A nanobody against a Parcubacteria ASCH domain-containing protein

The nanobody covered a patch of helices, strands and loops on an ASCH domain-containing protein from the Parcubacteria group. Aromatic side chains lay in the middle of this surface, with basic residues to one side and acidic ones to the other. All structures and binding changes here came from a computational model, and none was measured.

Target sequence: MNTHTLHLNSSPFNKILDGLKTIESRLNDEKRRGFSVGDQLIFINRENGAEIQSTIIALHHFPSFTNLFFNLPNEKFGGESFEVLLQEINQFYSSEDEKCWGVVGIEFKINSHSI

Starting nanobody: QVQLVESGGGLVRTGGSLRLSCAASGSVYSLLKTKWYRQAPGLQREWIATISTTGRVEYASSVEGRFTGSRENEETVYLYLNNLEPEDTAVYYCEVIDLTEPEFYWGQGTQVTVSS

Folding the sequences together gives this model.
């Protein structure tokens, strides 16, 4: 069992915190290819350093973000429309990047703390 | 966090050549894509080229095969400026996109001045 970290801006971070977002989408680069179901996933708010601890419960692989957002429930990405999700992700990734690496939907469950 | 160093600018005569470099360092898992822009005084910043993580290059039509981009390694790219004309005078910027975190970084720019 491994522990991984992902950085997020406040908006997607708060959507995770609020329970609106349970899938994070990324390029399936070398870092993501090291992820396994059951691994720990720590989200870090890059703006203030806050953390959310979670467990990876599924990894959804697709050849493109278009395919990913078409095939997964869009509400699990924080409530934005298909078109907005694509617009946001395309700020970073081109179709060439997708072709080289593929993409992954990282489904997670926030860890509960109980004492 | 990506740190950027641009270099290679200077004064050159019409018809001359320069090599610009953009050196970026990031996390151990950084997958970096680099874009080149230029900005002349009073004009909007103009996209010139995109150098992919694997070294493939896409060019703006304005540079008409005069400019050549290349990737030396994961951290360093070059832009070769050939057959320079006075209208190529501008500050040249690299933008680095870290695909692993994802985030954008901008250099401070390097001045290219082409004298007639």

Numbering runs sequentially along each chain and follows no antibody scheme. CDR3 supplied most of the starting interface, helped by salt bridges from the binder's Lys33 and Arg56 to the target's Asp97 and Glu96, respectively. Each variant was made from, and compared with, the best design so far.

When Thr54→Val/Leu99→Val was applied, predicted binding weakened sharply, and the complex could not be modelled reliably. CDR2's Thr54 had only grazed the target's Glu96, while CDR3's Leu99 had nestled against its Leu27, Tyr93 and Asp97. Shorter valine may have underfilled that site, though neither swap was tried alone.

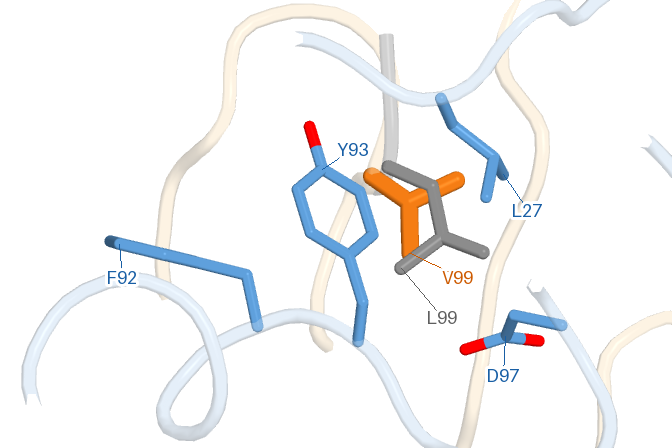
Leu99→Val near the target's Leu27, Phe92, Tyr93 and Asp97, with the old side chain gray, the new one orange and target residues blue. These views use one predicted model apiece and draw its polar contacts as dashes; a bond that most other predictions lack is treated as absent in the text.

Thr100→Phe/Glu101→Asp was expected to weaken the complex greatly and gave no dependable model. In CDR3, Thr100's backbone had hydrogen-bonded to the target's Arg32, and Glu101 had reached its His7 and formed a salt bridge with its Lys31. Aspartate kept the charge but perhaps fell short, or phenylalanine may have crowded the loop.

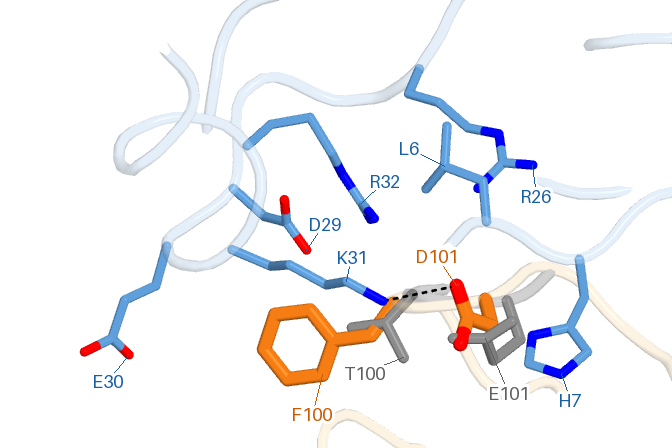
Glu101→Asp and Thr100→Phe near the target's His7, Asp29, Lys31 and Arg32.

The Leu31→Tyr/Ile97→Phe/Thr100→Leu/Glu103→Phe variant was expected to bind far more weakly, and its placement was uncertain. CDR1's Leu31 had rested on the target's Trp101, while the binder's Ile97 and Glu103 had only skimmed the surface. Every swap added bulk, so crowding was plausible.

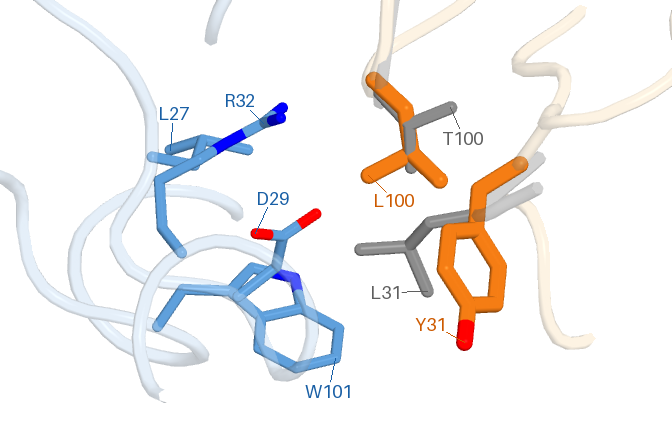
Thr100→Leu and Leu31→Tyr near the target's Leu27, Asp29, Arg32 and Trp101.

What Leu31→Val/Glu101→Ser produced was much weaker predicted binding, without a trustworthy complex. Valine offered less surface to the target's Trp101, and serine could not form the salt bridge to its Lys31. Either could have mattered.

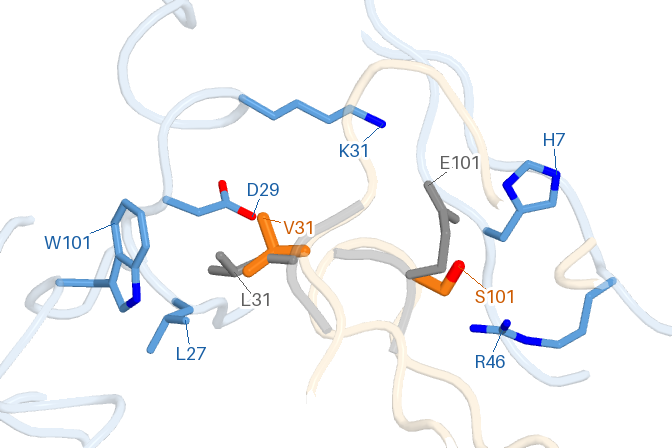
Glu101→Ser and Leu31→Val near the target's His7, Lys31, Arg46 and Trp101.

Under Leu31→Val/Ser52→Arg/Leu99→Tyr/Phe104→Ile, the modelled interaction was strongly disfavoured, and no reliable arrangement emerged. CDR2's Ser52 had lain at the edge of the target's Glu96, and CDR3's Phe104 against its Gln91 and Phe92. Tyrosine may have overfilled Leu99's site, but the four effects could not be separated.

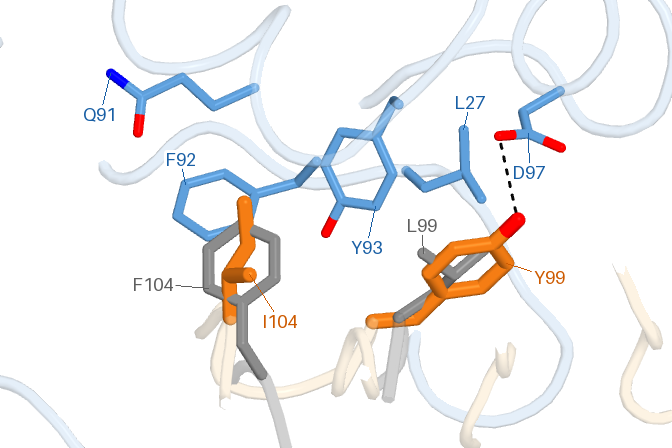
Leu99→Tyr and Phe104→Ile near the target's Leu27, Gln91, Phe92 and Tyr93.

When Leu99→Pro was applied alone, predicted binding fell steeply and the model lost any definite placement. Besides its side-chain contacts, Leu99 had made a backbone hydrogen bond to the target's Tyr93. Proline has less reach, lacks an amide hydrogen and constrains the backbone, so it probably disturbed both the fit and the loop.

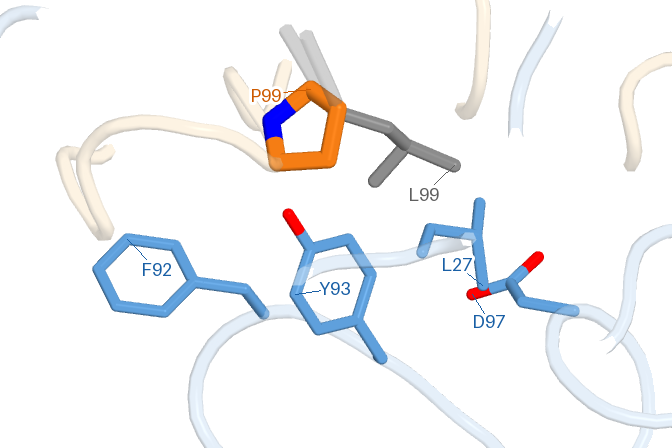
Leu99→Pro, laid onto the earlier design's pose, near the target's Leu27, Phe92, Tyr93 and Asp97.

Pro102→Gln, in CDR3, was expected to strengthen the complex, and it became the best design so far. Like proline, glutamine lay against the target's Arg26, Phe92 and Tyr93, but it traded a backbone hydrogen bond to Arg46 for a hydrogen bond to Tyr93. The binder's Thr100 also gained a hydrogen bond to the target's Asp29 and contact with its Lys31, while Glu101 drew away from the target's His7. A long polar side chain seemed to suit this partly aromatic, partly charged site.

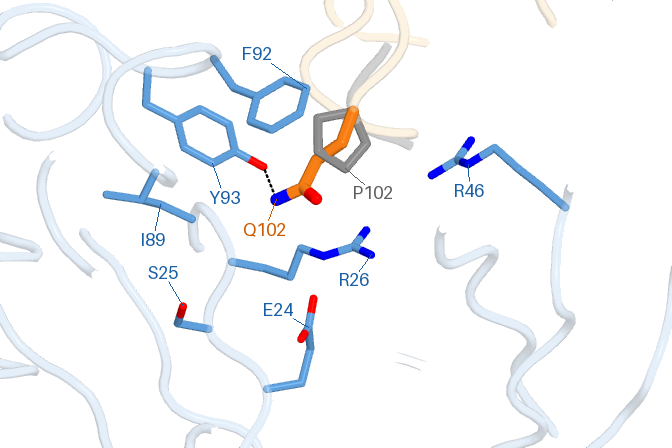
Pro102→Gln near the target's Arg26, Arg46, Phe92 and Tyr93.

The Leu99→Lys/Glu101→Trp/Glu103→Trp/Phe104→Thr variant was predicted to bind much more weakly than the Gln102 design, with no credible model of the complex. It removed the acids that paired with the target's Lys31 and, by now, Arg46. It also put a charge in Leu99's largely hydrophobic site, so several causes were possible.

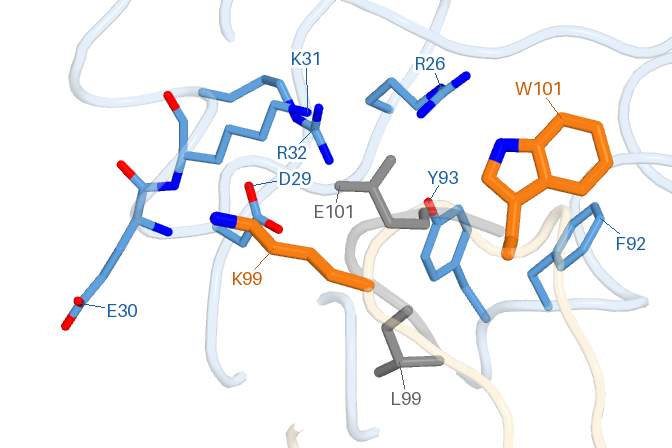
Leu99→Lys and Glu101→Trp, laid onto the earlier design's pose, near the target's Arg26, Lys31, Phe92 and Tyr93.

Leu31→Ala/Leu99→Phe produced far weaker predicted binding and an unresolved interface. Alanine probably could not cover the target's Trp101 as leucine had, and a rigid ring may have fitted poorly between its Leu27 and Tyr93.

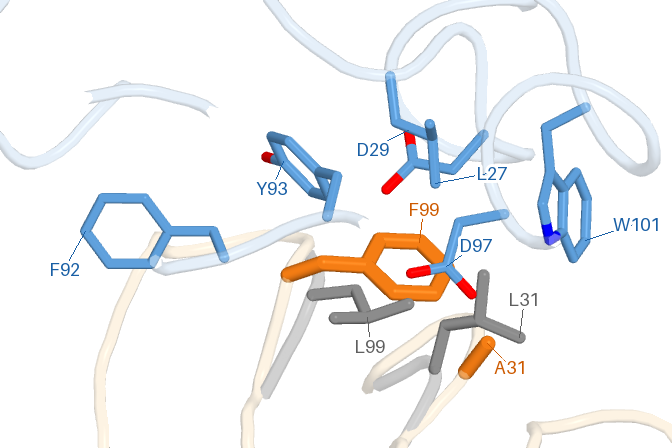
Leu99→Phe and Leu31→Ala near the target's Leu27, Tyr93, Asp97 and Trp101.

Under Arg56→Tyr/Leu99→Phe, the computed interaction was heavily disfavoured, again without a reliable structure. Tyrosine could not replace the salt bridge from CDR2's Arg56 to the target's Glu96. Phenylalanine at 99 fell under further suspicion, though it was never isolated.

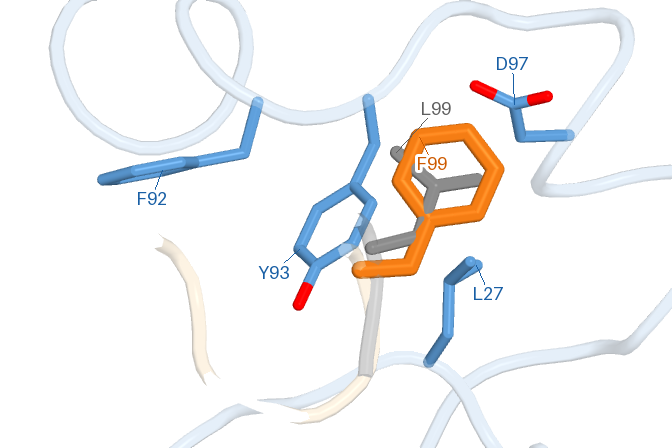
Leu99→Phe near the target's Leu27, Phe92, Tyr93 and Asp97.

When Leu31→Tyr/Arg56→Thr/Ile97→Asn/Glu103→Pro was applied, predicted binding dropped greatly, and the binder could not be placed with confidence. The swaps removed the charged partners of the target's Glu96 and Arg46, put a larger residue beside its Trp101 and introduced proline into CDR3. Any of these might have contributed.

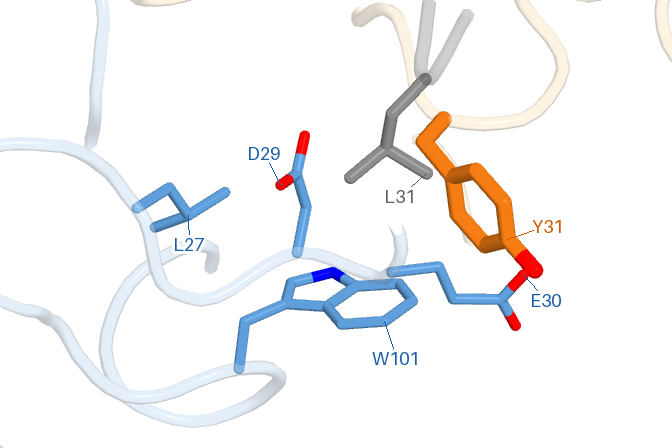
Leu31→Tyr, laid onto the earlier design's pose, near the target's Leu27, Asp29, Glu30 and Trp101.

Thr53→Ser/Thr100→Asn was expected to weaken the complex. In CDR2, serine brushed the target's Trp101 much as threonine had. Asn100 kept the backbone hydrogen bond to the target's Arg32 and added one to Arg26, but lost the hydrogen bond to Asp29 and the contact with Lys31. The binder's Leu99 also slipped off the target's Asp97, while Glu101 regained a hydrogen bond to the target's His7. The losses apparently outweighed the gains.

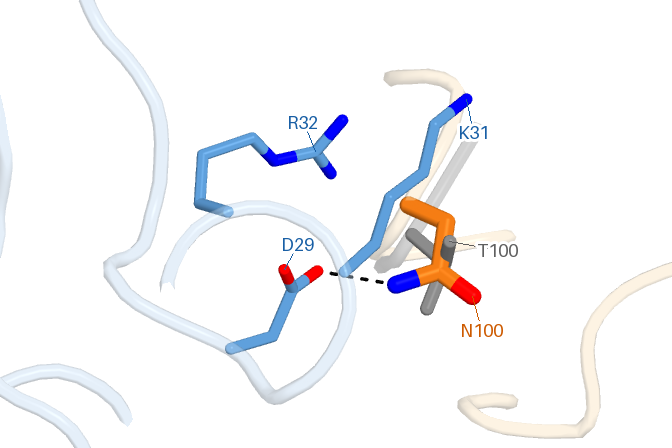
Thr100→Asn near the target's Asp29, Lys31 and Arg32.

The Gln102→Val variant was expected to bind far more weakly. Valine still met the target's Arg26 and Phe92 and recovered the backbone hydrogen bond to Arg46, but it neither touched nor hydrogen-bonded to Tyr93. Since proline and glutamine had both reached that tyrosine, its loss was the likeliest explanation.

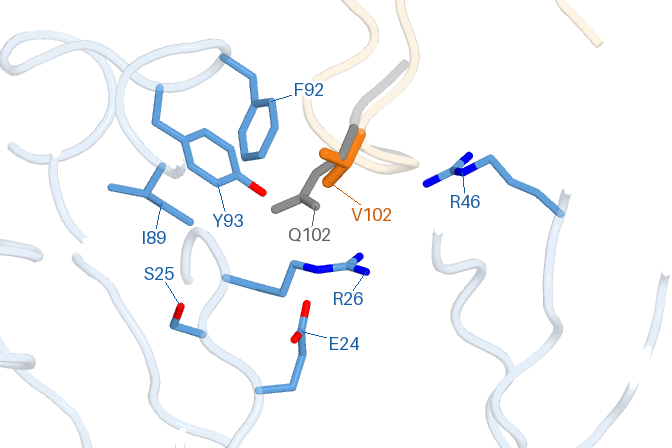
Gln102→Val near the target's Arg26, Arg46, Phe92 and Tyr93.

What Ser52→Tyr/Glu101→Val produced was much weaker modelled binding. Tyr52 made fuller contact with the target's Glu96, and Val101 kept the backbone hydrogen bond to its Arg46. The salt bridge to the target's Lys31 was gone, a plausible cause, although the tyrosine could not be ruled out.

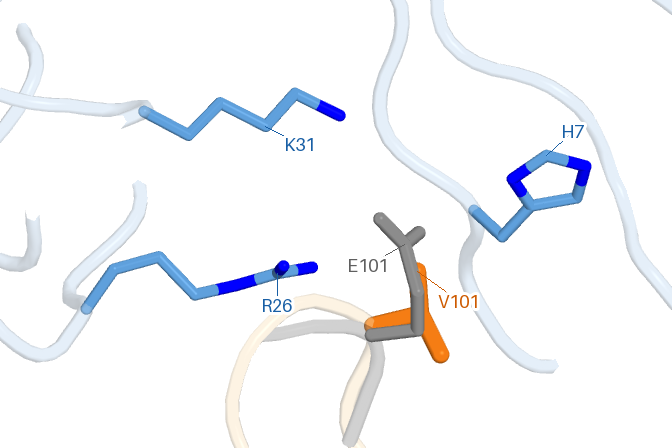
Glu101→Val near the target's His7, Arg26 and Lys31.

Under Thr53→Val/Thr100→Ser, the predicted interaction was favoured, and both swaps were carried forward. Val53 made no consistent contact. Ser100 gave up touching the target's Lys31 but kept the hydrogen bonds to Asp29 and Arg32. The binder's Tyr29 settled against the target's Glu30 and Lys31, and Gln102 gained a backbone hydrogen bond to the target's Arg46. A smaller hydroxyl side chain may have let the loops sit closer, but neither swap could take sole credit.

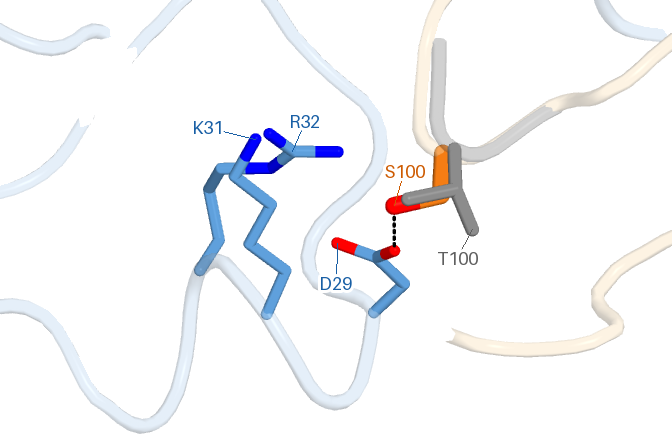
Thr100→Ser near the target's Asp29, Lys31 and Arg32.

When Leu31→Met/Thr34→Ile/Ser52→His/Phe104→Ile was applied, predicted binding strengthened, and this became the best design so far. Flexible Met31 touched the target's Asp29 and Trp101, as leucine by then did, and CDR1's Ile34 stayed clear of the interface. His52 leaned on the target's Glu96 where serine had come to hydrogen-bond. Ile104 lost the target's Gln91 but kept Phe92, against which the binder's Ile97 now also rested. These modest shifts did not clearly explain the gain.

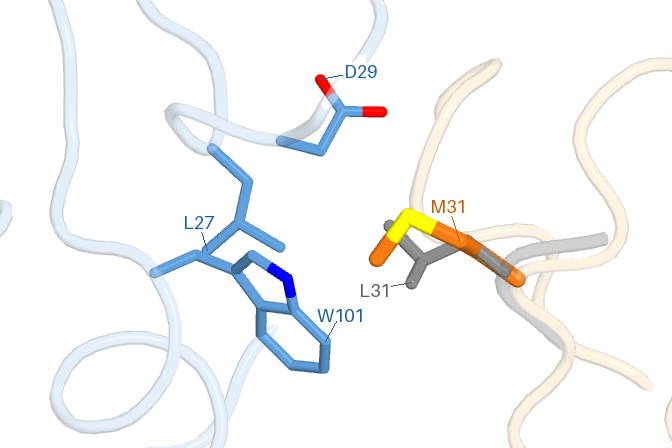
Leu31→Met near the target's Leu27, Asp29 and Trp101.

Ile104→Glu was expected to leave the complex about as strong, and it was not kept. Glutamate only skirted the target's Phe92, while the binder's Ser100 gained a further hydrogen bond to the target's Arg32. Either the changes offset each other or the hydrophobic contact at 104 mattered little.

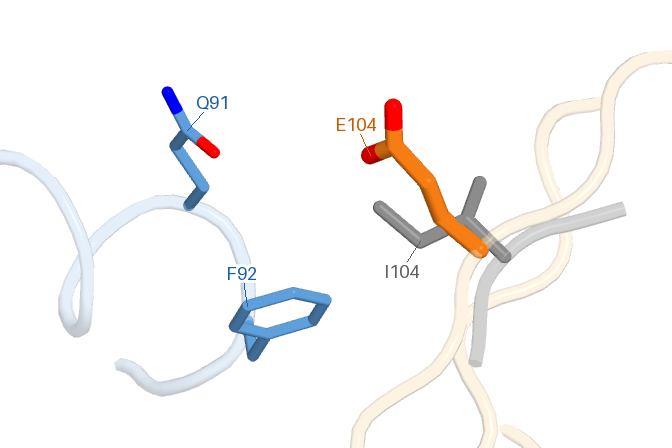
Ile104→Glu near the target's Gln91 and Phe92.

The Gln102→Glu variant was expected to bind about as tightly, so glutamine stayed. Glutamate preserved the contacts, including the hydrogen bond to the target's Tyr93, and the binder's Arg56 drew closer to the target's Glu96. A new salt bridge to the target's Arg26 may have been cancelled by repulsion from its nearby Glu24.

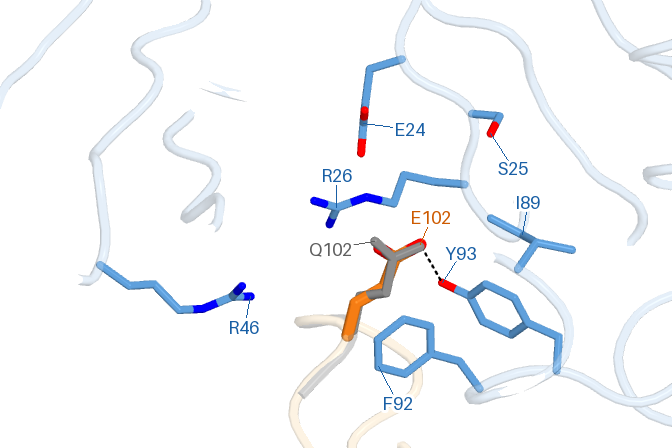
Gln102→Glu near the target's Glu24, Arg26, Arg46 and Tyr93.

The best design overall carried Leu31→Met/Thr34→Ile/Ser52→His/Thr53→Val/Thr100→Ser/Pro102→Gln/Phe104→Ile. It was predicted to bind far better than the start, with a confidently modelled interface in which Val53 did rest on the target's Trp101.

Final nanobody: QVQLVESGGGLVRTGGSLRLSCAASGSVYSMLKIKWYRQAPGLQREWIATIHVTGRVEYASSVEGRFTGSRENEETVYLYLNNLEPEDTAVYYCEVIDLSEQEIYWGQGTQVTVSS

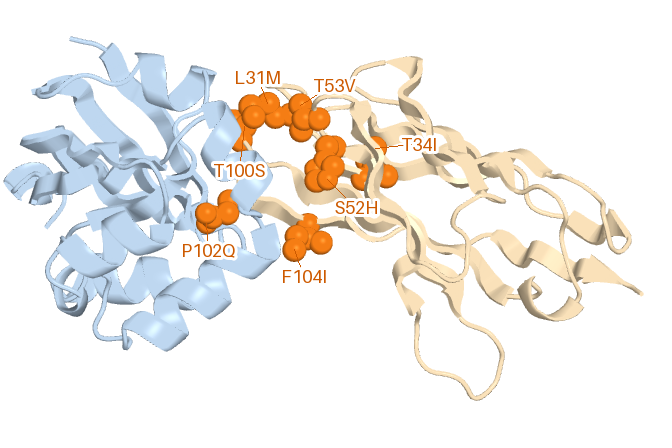
The whole final complex, with the target pale blue, the binder pale orange and side chains that differ from the start as orange spheres.

The predictions favoured a CDR3 anchored on the target's Tyr93, with leucine at binder position 99 and a long polar residue, glutamine or glutamate, at 102. Single swaps argued against proline at 99 and valine at 102, and every other replacement of Leu99 occurred in a much poorer variant.

The remaining preferences rested mostly on combined swaps and modelled contacts. They favoured a small hydroxyl residue at 100 for the target's Asp29, and methionine or leucine at 31 for its Trp101. They also favoured keeping the binder's Glu101, Glu103, Lys33 and Arg56 opposite the target's Lys31, Arg46, Asp97 and Glu96, respectively. Position 104 appeared tolerant. The changes to avoid were added bulk at 99 or 100, short or aromatic residues at 31, and loss of the charge pairs.